A nanobody against a halobacterial output domain-containing protein

The surface this nanobody covers is largely helical, with an adjoining loop and a little strand at one edge, and it mixes hydrophobic side chains with polar and charged ones. It belongs to a halobacterial output domain-containing protein from Pseudoalteromonas. Every structure and binding effect described here is inferred by computation, not measured.

Target sequence: MEVRFEKTSIITLESLREPVLSEVSDALYALQAAPNIEALVSVLGDDVELVDDMHFNIAIKLNYQHVAACLKVELKNNEEVIVTLNSYD

Starting nanobody: QVQLQESGGGLVQPGGSLRLSCAASGFTFSDGYMRWYRQAPGEEREFVAFIFLLFDITNYADSVKGRFTISRDNGKNTLYLQMNSLKPEDTAVYFCVARNYKEPESWGQGTQVTVSS

The predicted pose of the binder on its target:
Amino acid sequence: MEVRFEKTSIITLESLREPVLSEVSDALYALQAAPNIEALVSVLGDDVELVDDMHFNIAIKLNYQHVAACLKVELKNNEEVIVTLNSYD
Amino acid sequence: QVQLQESGGGLVQPGGSLRLSCAASGFTFSDGYMRWYRQAPGEEREFVAFIFLLFDITNYADSVKGRFTISRDNGKNTLYLQMNSLKPEDTAVYFCVARNYKEPESWGQGTQVTVSS
């Protein structure tokens, strides 16, 4: 899917540290490479949370119990998304 | 199969500049991200700079912000680190690191930078 960023998300990405930086980068690659949400779920599994017809989230987990960040994704259409990154650490 | 070769290190006076190069082979830059790390004698490796080429996103350690610039040449398999306003505390071996999606990291051999009067 074609990925675009909400403006404040670029600033957040530019401030991330390891290991969160690597995990977010891998999730963004998977989102870009997936042709649709069904393909994304087949790759990321339960890290993807469907919110409604237009929104889903990708949890960035450092371990089973620690969500360090979240990609909030808005579907503009089946091929284009807008991403907001929230960092919790 | 991924190979990284750093170059451009050397001895420079405080306040000087150097440009490090990292020539890559066996990998496609659009499929991953690259970093510079450094290690001074007796210290742990320190993050310096990051580039995620797919989205043209960069990230810097606070100690080098405003002095160092990570970049690449379009159509080349080469990563750069422009280092300006060098300080003695920048003295280290500098490593280029590359990662393709879901692959292990690949490390170069390092290039020595010495900042001394």

Numbering runs sequentially along each chain, with no antibody scheme. Each step makes substitutions in the parent, the best design so far, and is compared with it.

The Y33K/R99Q/K102R variant is predicted to gain a great deal of affinity. In CDR1, Tyr33 hydrogen-bonds to the target's Ser22 and rests on Ser25; lysine keeps the Ser25 contact and forms a salt bridge with the target's Asp26. In CDR3, Gln99 gives up the arginine's bridge to that same aspartate, while Arg102 grazes the target's Val43 and Leu44. Asp26 may be better served from position 33, though the substitutions cannot be credited separately. This variant becomes the parent.

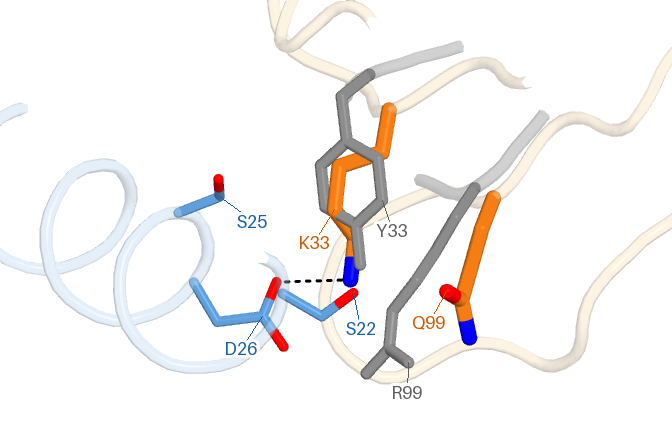
Y33K and R99Q near the target's Ser22, Ser25 and Asp26, with old side chains gray, new ones orange and target residues blue. Dashes in these pictures mark polar contacts in a single prediction; the text counts only contacts that most of the models share.

Carrying D31T, the binder is expected to bind like the parent. Aspartate and threonine both lie against the target's Tyr29, so this CDR1 contact seems not to need a negative charge. The parent stays.

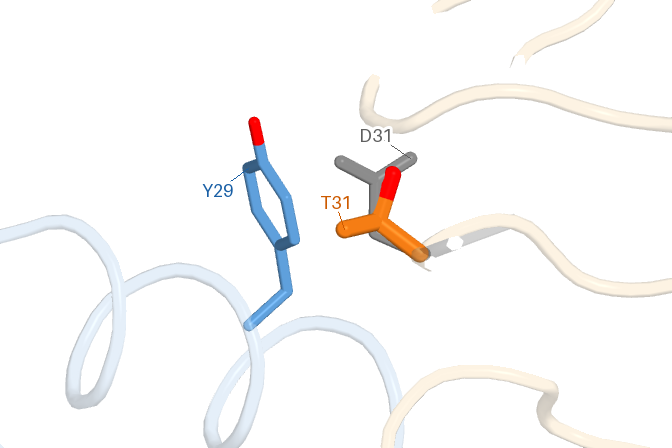
D31T beside the target's Tyr29.

Against the target, F50Q/F52K/R102L performs far worse in the prediction, with no reliable pose. In the parent's CDR2, Phe50 covers the target's Leu21, and Phe52 its Ser25, Leu28 and Tyr29. Putting polar side chains on that mostly hydrophobic patch is a likelier cause than changing the peripheral Arg102.

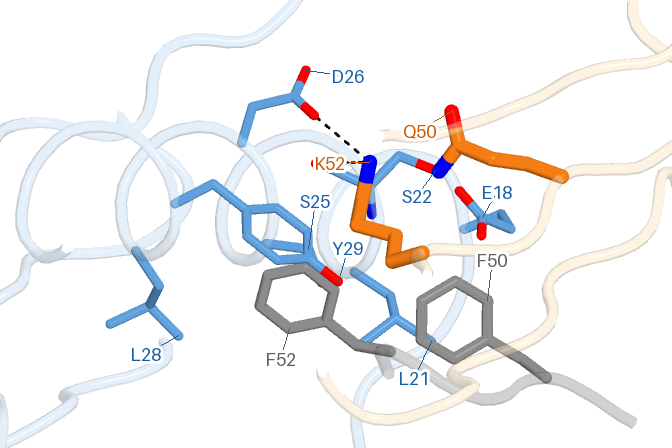
F52K and F50Q with the target's Leu21, Ser25, Leu28 and Tyr29.

Taken as a set, D31K/K33F/R102M appears to disfavor binding strongly in the model, which cannot place the binder with confidence. Phenylalanine cannot replace Lys33's salt bridge to the target's Asp26, and a long cation now occupies the position beside the target's Tyr29. Either could contribute.

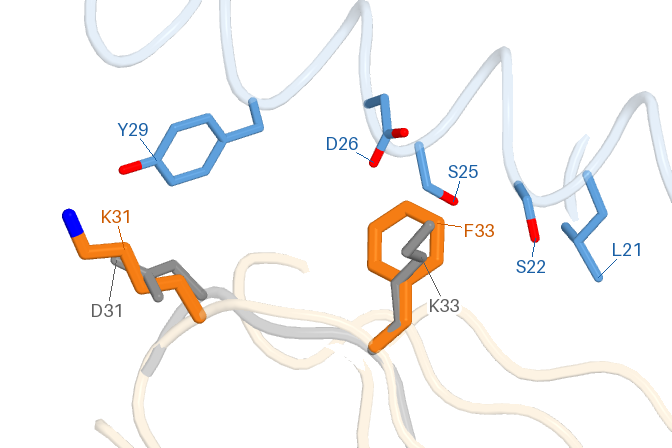
K33F and D31K laid onto the parent's pose, near the target's Ser25, Asp26 and Tyr29.

The K33R/R35L/L54T change seems to hurt predicted binding badly, again leaving the pose uncertain. Position 33 stays positive, but the binder loses Arg35, which pairs with the target's Glu18 and hydrogen-bonds to Ser22, and Leu54, which lies across the target's Tyr29 and Gln32. The damage cannot be assigned to any one of them.

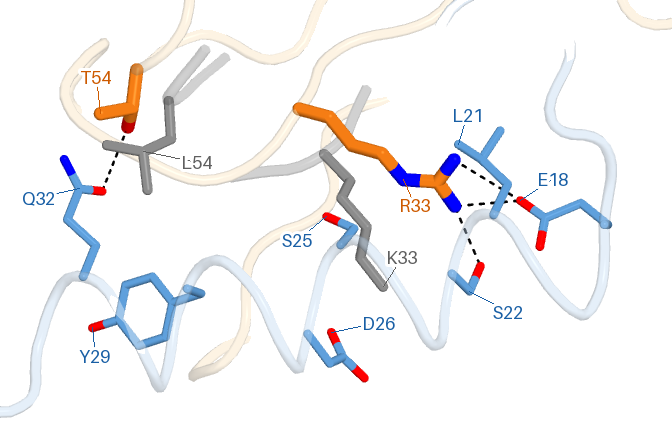
K33R and L54T with the target's Ser25, Asp26, Tyr29 and Gln32.

With the parent as baseline, K33R/L54M lowers computed affinity sharply. Yet Arg33 still meets the target's Ser25 and Asp26, Met54 still covers its Tyr29 and Gln32, and the binder's Ile57 and Asn59 even add contacts. The contacts do not explain this loss.

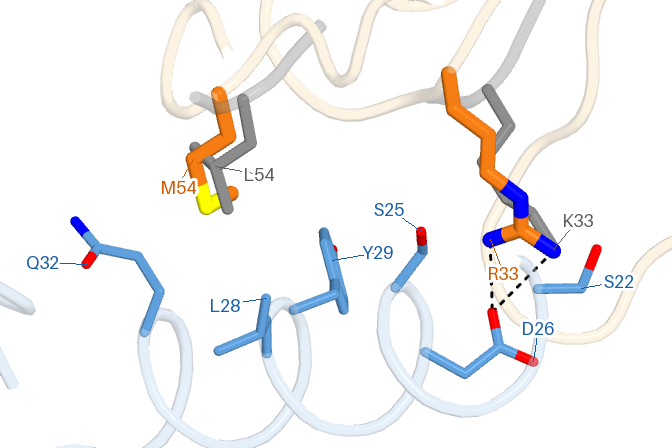
K33R and L54M against the target's Ser25, Asp26, Tyr29 and Gln32.

The K33Y/R102K variant is predicted to lose affinity. The restored Tyr33 rests on the target's Ser25 but offers Asp26 a neutral hydrogen bond in place of a salt bridge, and Lys102 only brushes the target's Val43. With Gln99 retained, neither 33 nor 99 now supplies a countercharge for the aspartate, which may account for the drop.

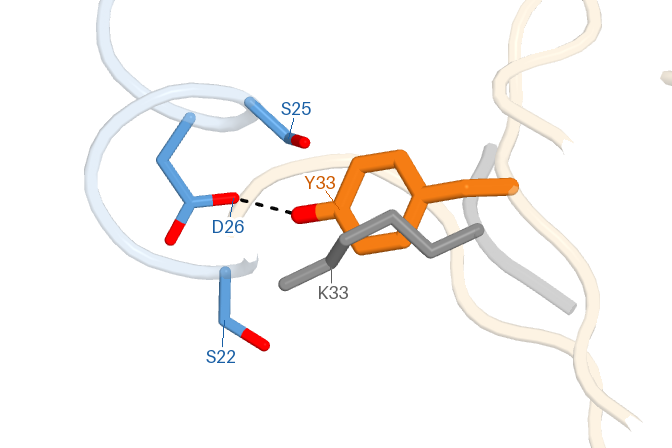
K33Y near the target's Ser22, Ser25 and Asp26.

Carrying F52L, the binder is expected to bind worse than the parent. Phenylalanine spans the target's Ser25, Leu28 and Tyr29, whereas leucine reaches only Ser25, and the binder's Lys33 slips off that serine. Hydrophobicity alone is apparently not enough here; the breadth of the ring seems to matter.

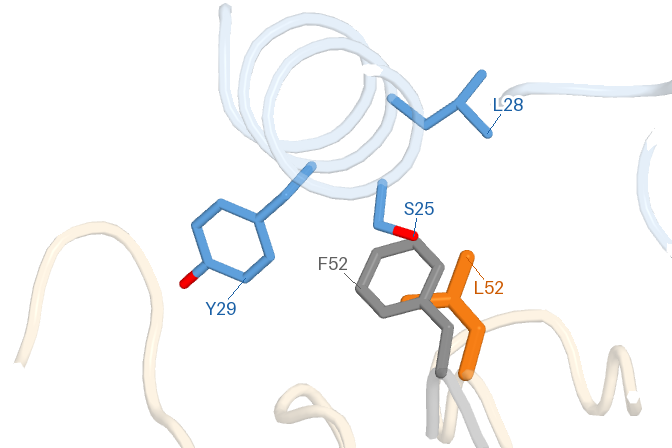
F52L facing the target's Ser25, Leu28 and Tyr29.

Against the target, D31K/K33Y/R102K performs far worse in the prediction and finds no dependable pose. It differs from K33Y/R102K, which still docks, only by Lys31. In this background, then, lysine seems poorly suited to the spot beside the target's Tyr29, perhaps through its length or charge.

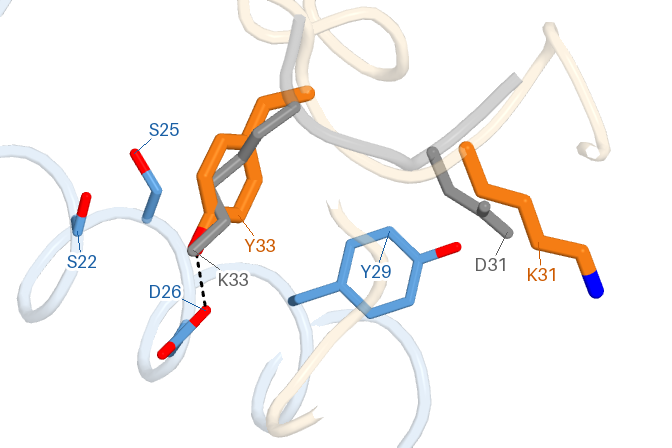
K33Y and D31K with the target's Ser25, Asp26 and Tyr29.

Taken together, R35L/L54F/N59Y appears to disfavor modelled binding strongly, and the pose is unresolved. In the parent, Asn59 hydrogen-bonds to the backbone of the target's Glu14 and Leu16 and touches Leu21. A tyrosine could hardly reproduce that close amide geometry, although the loss of Arg35 and the added bulk at 54 confound the reading.

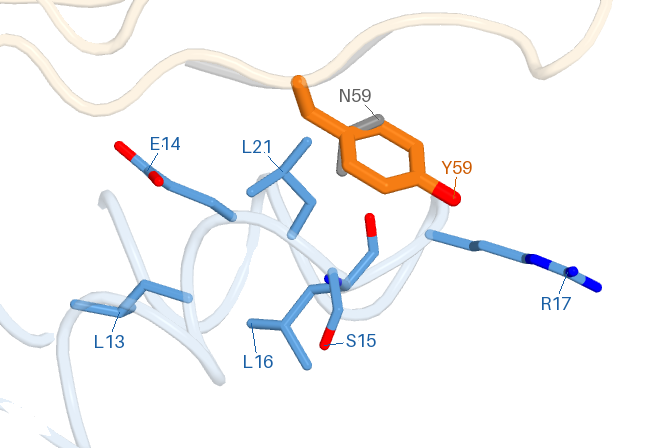
N59Y laid onto the parent's pose, beside the target's Glu14, Leu16 and Leu21.

The K33Y/N100Q/R102K change seems to hurt predicted binding greatly. Tyr33 again trades the salt bridge with the target's Asp26 for a hydrogen bond, Lys102 holds no steady contact, and the binder's Phe52 and Leu54 both leave the target's Tyr29. Neither asparagine nor glutamine at 100 engages the target, so the extra cost over K33Y/R102K may be indirect, through the shape of CDR3.

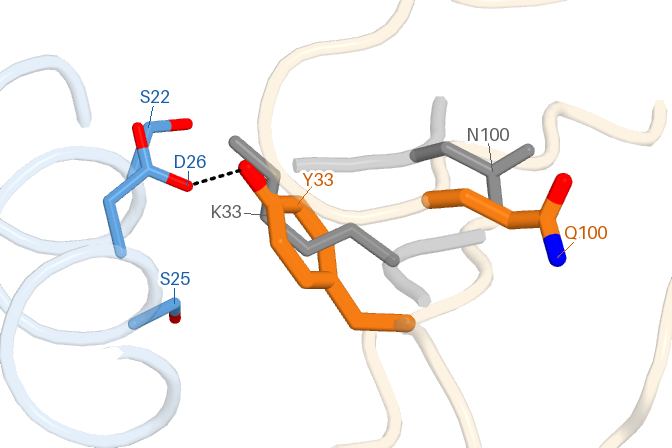
K33Y and N100Q, with the target's Ser22, Ser25 and Asp26.

With the parent as baseline, I57K lowers computed affinity drastically, and no convincing pose remains. Ile57 in CDR2 sits on the target's Leu13, close to Phe5. Lysine would bring a charge into this hydrophobic corner, a plausible reason for so large an effect from one substitution.

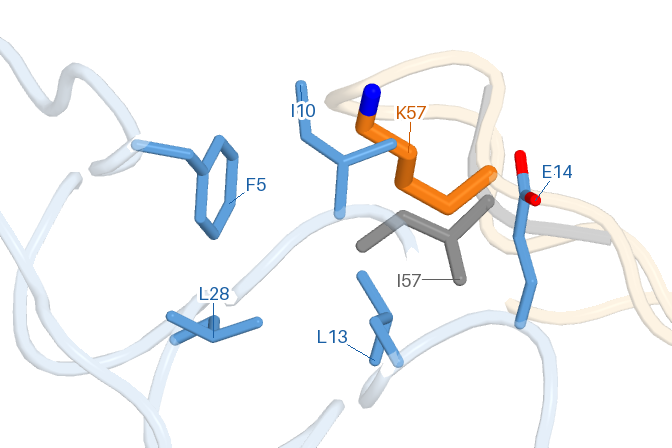
I57K near the target's Phe5, Ile10, Leu13 and Leu28.

The F50L/Y101S variant is predicted to lose much of its affinity, with no trustworthy placement on the target. Both substitutions remove a ring: Phe50 from the target's Leu21, and Tyr101 from its Asp26 and Tyr29. The smaller side chains probably leave these surfaces poorly covered, but their shares are unknown.

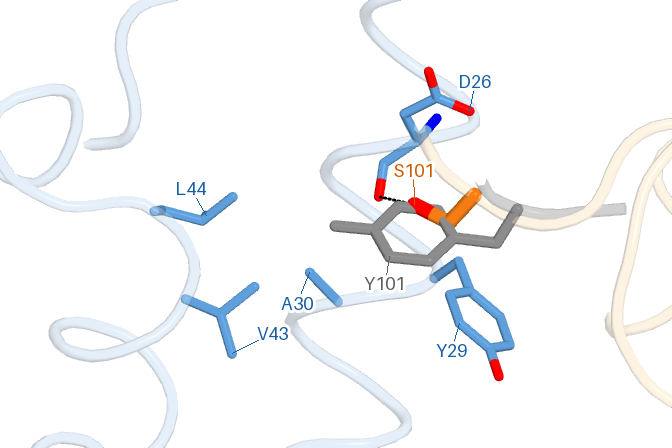
Y101S with the target's Asp26, Tyr29, Ala30 and Val43.

Carrying K33I/I57S, the binder is expected to bind far worse and cannot be docked reliably. Isoleucine offers no charge to the target's Asp26, and serine offers little nonpolar surface to its Leu13. Both fit the earlier losses at these positions.

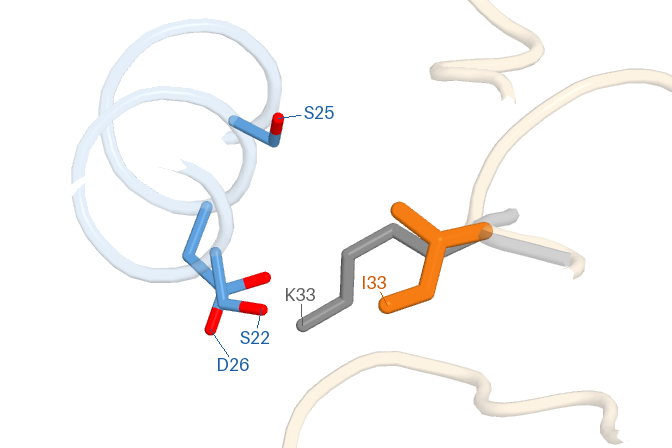
K33I laid onto the parent's pose, near the target's Ser22, Ser25 and Asp26.

Against the target, L54N/T58H/Y101F performs on par with the parent in the prediction. Asn54 lets go of the target's Tyr29 but hydrogen-bonds to Gln32, and His58, like threonine, only skims the target's Glu14. Phe101 keeps the tyrosine's contacts and extends to the target's Ala30 and Val43, suggesting that the hydroxyl is dispensable. Gains and losses could be cancelling, and the parent is kept.

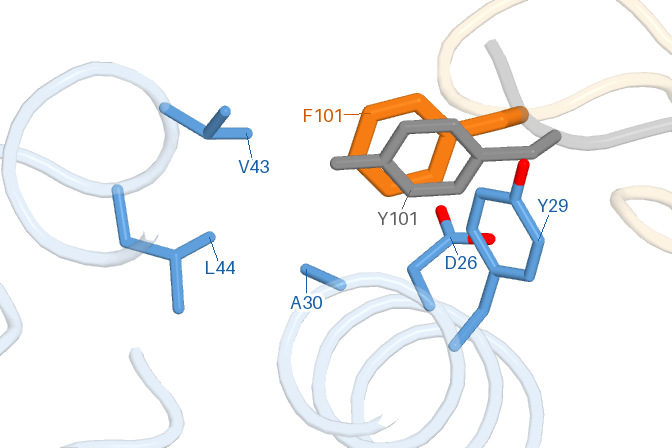
Y101F against the target's Asp26, Tyr29, Ala30 and Val43.

Taken on its own, L53P appears to favor binding in the model. Leu53 has no lasting target contact, and proline only grazes the target's Ser25. Its neighbors shift, however: the framework's Phe47 reaches the target's Leu21, Phe50 adds Ser25, and Phe52 exchanges Tyr29 for Leu13. Proline restricts the backbone and may hold CDR2 in a shape that seats these rings better. It is carried forward.

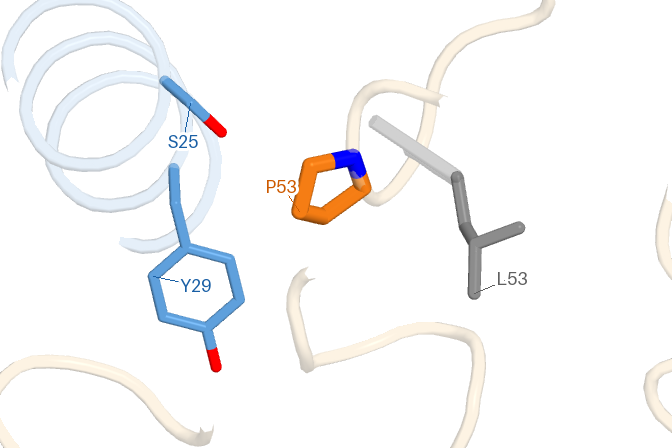
L53P near the target's Ser25 and Tyr29.

The R35A/E103G change seems to help predicted binding. Alanine abandons Arg35's salt bridge with the target's Glu18, position 103 makes no steady contact before or after, and the binder's Tyr101 gains the target's Ala30. The bridge is thus dispensable here, so its loss need not explain the earlier R35L results. Glycine may let CDR3 settle, or alanine may relieve crowding; the two are not separated. Both enter the parent.

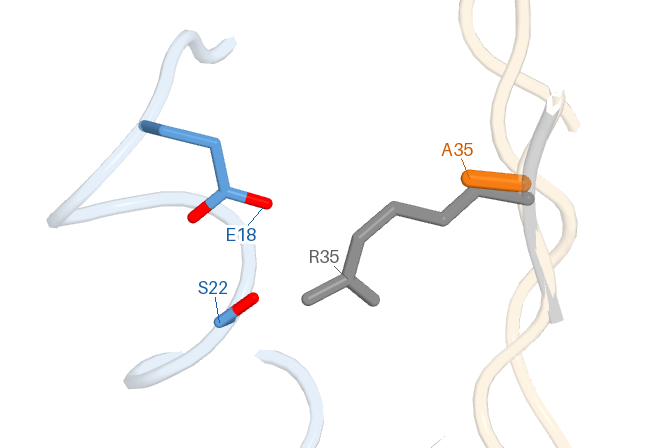
R35A with the target's Glu18 and Ser22.

With this parent as baseline, F55Y lowers computed affinity. Tyrosine keeps the phenylalanine's contacts with the target's Val3, Phe5, Leu28 and Gln32, and adds a hydrogen bond to Gln32. That bond may not repay the cost of stripping water from a hydroxyl in a largely nonpolar site. Phe55 stays.

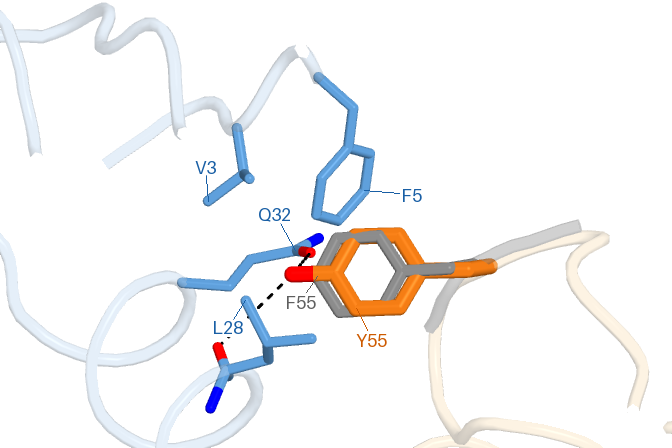
F55Y among the target's Val3, Phe5, Leu28 and Gln32.

The best design overall is therefore Y33K/R35A/L53P/R99Q/K102R/E103G, predicted to bind far better than the starting nanobody, with a confidently modelled interface.

Final nanobody: QVQLQESGGGLVQPGGSLRLSCAASGFTFSDGKMAWYRQAPGEEREFVAFIFPLFDITNYADSVKGRFTISRDNGKNTLYLQMNSLKPEDTAVYFCVAQNYRGPESWGQGTQVTVSS

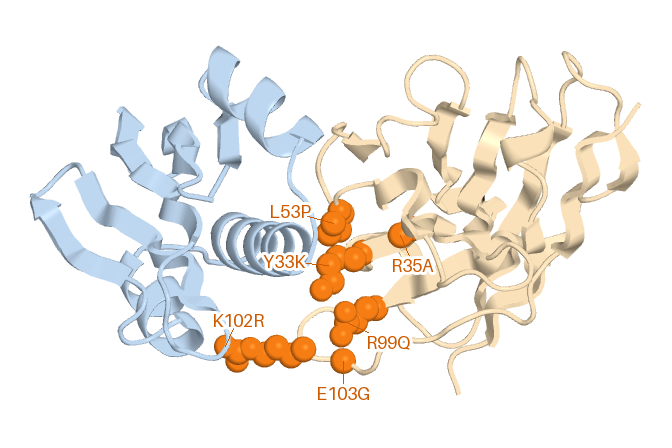
The final complex, with the target pale blue, the binder pale orange and side chains that differ from the start as orange spheres.

For this target, the predictions favor a hydrophobic CDR2 face: phenylalanines at binder positions 50, 52 and 55 and isoleucine at 57, covering the target's Val3, Phe5, Leu13, Leu21 and Leu28, with proline at 53 apparently shaping the loop. Alongside it they favor lysine at 33 for the target's Asp26 and an aromatic ring at 101 over its Tyr29 and Ala30, though both were varied only with other substitutions. At the edges, the binder's Asn59 bonds to the target backbone at Leu13, Glu14 and Leu16, its Asp62 pairs with the target's Arg17, and its Arg102 reaches the backbone of Val43. Position 31 accepts aspartate or threonine, and no partner for the target's Glu18 seems required.

The predictions argue against lysine at 57 and probably at 31, against shrinking the ring at 52, and against a hydroxyl at 55. Every variant that replaces Lys33 also fares worse, even with arginine. On this surface, well-seated nonpolar side chains appear to count for more than an extra hydrogen bond.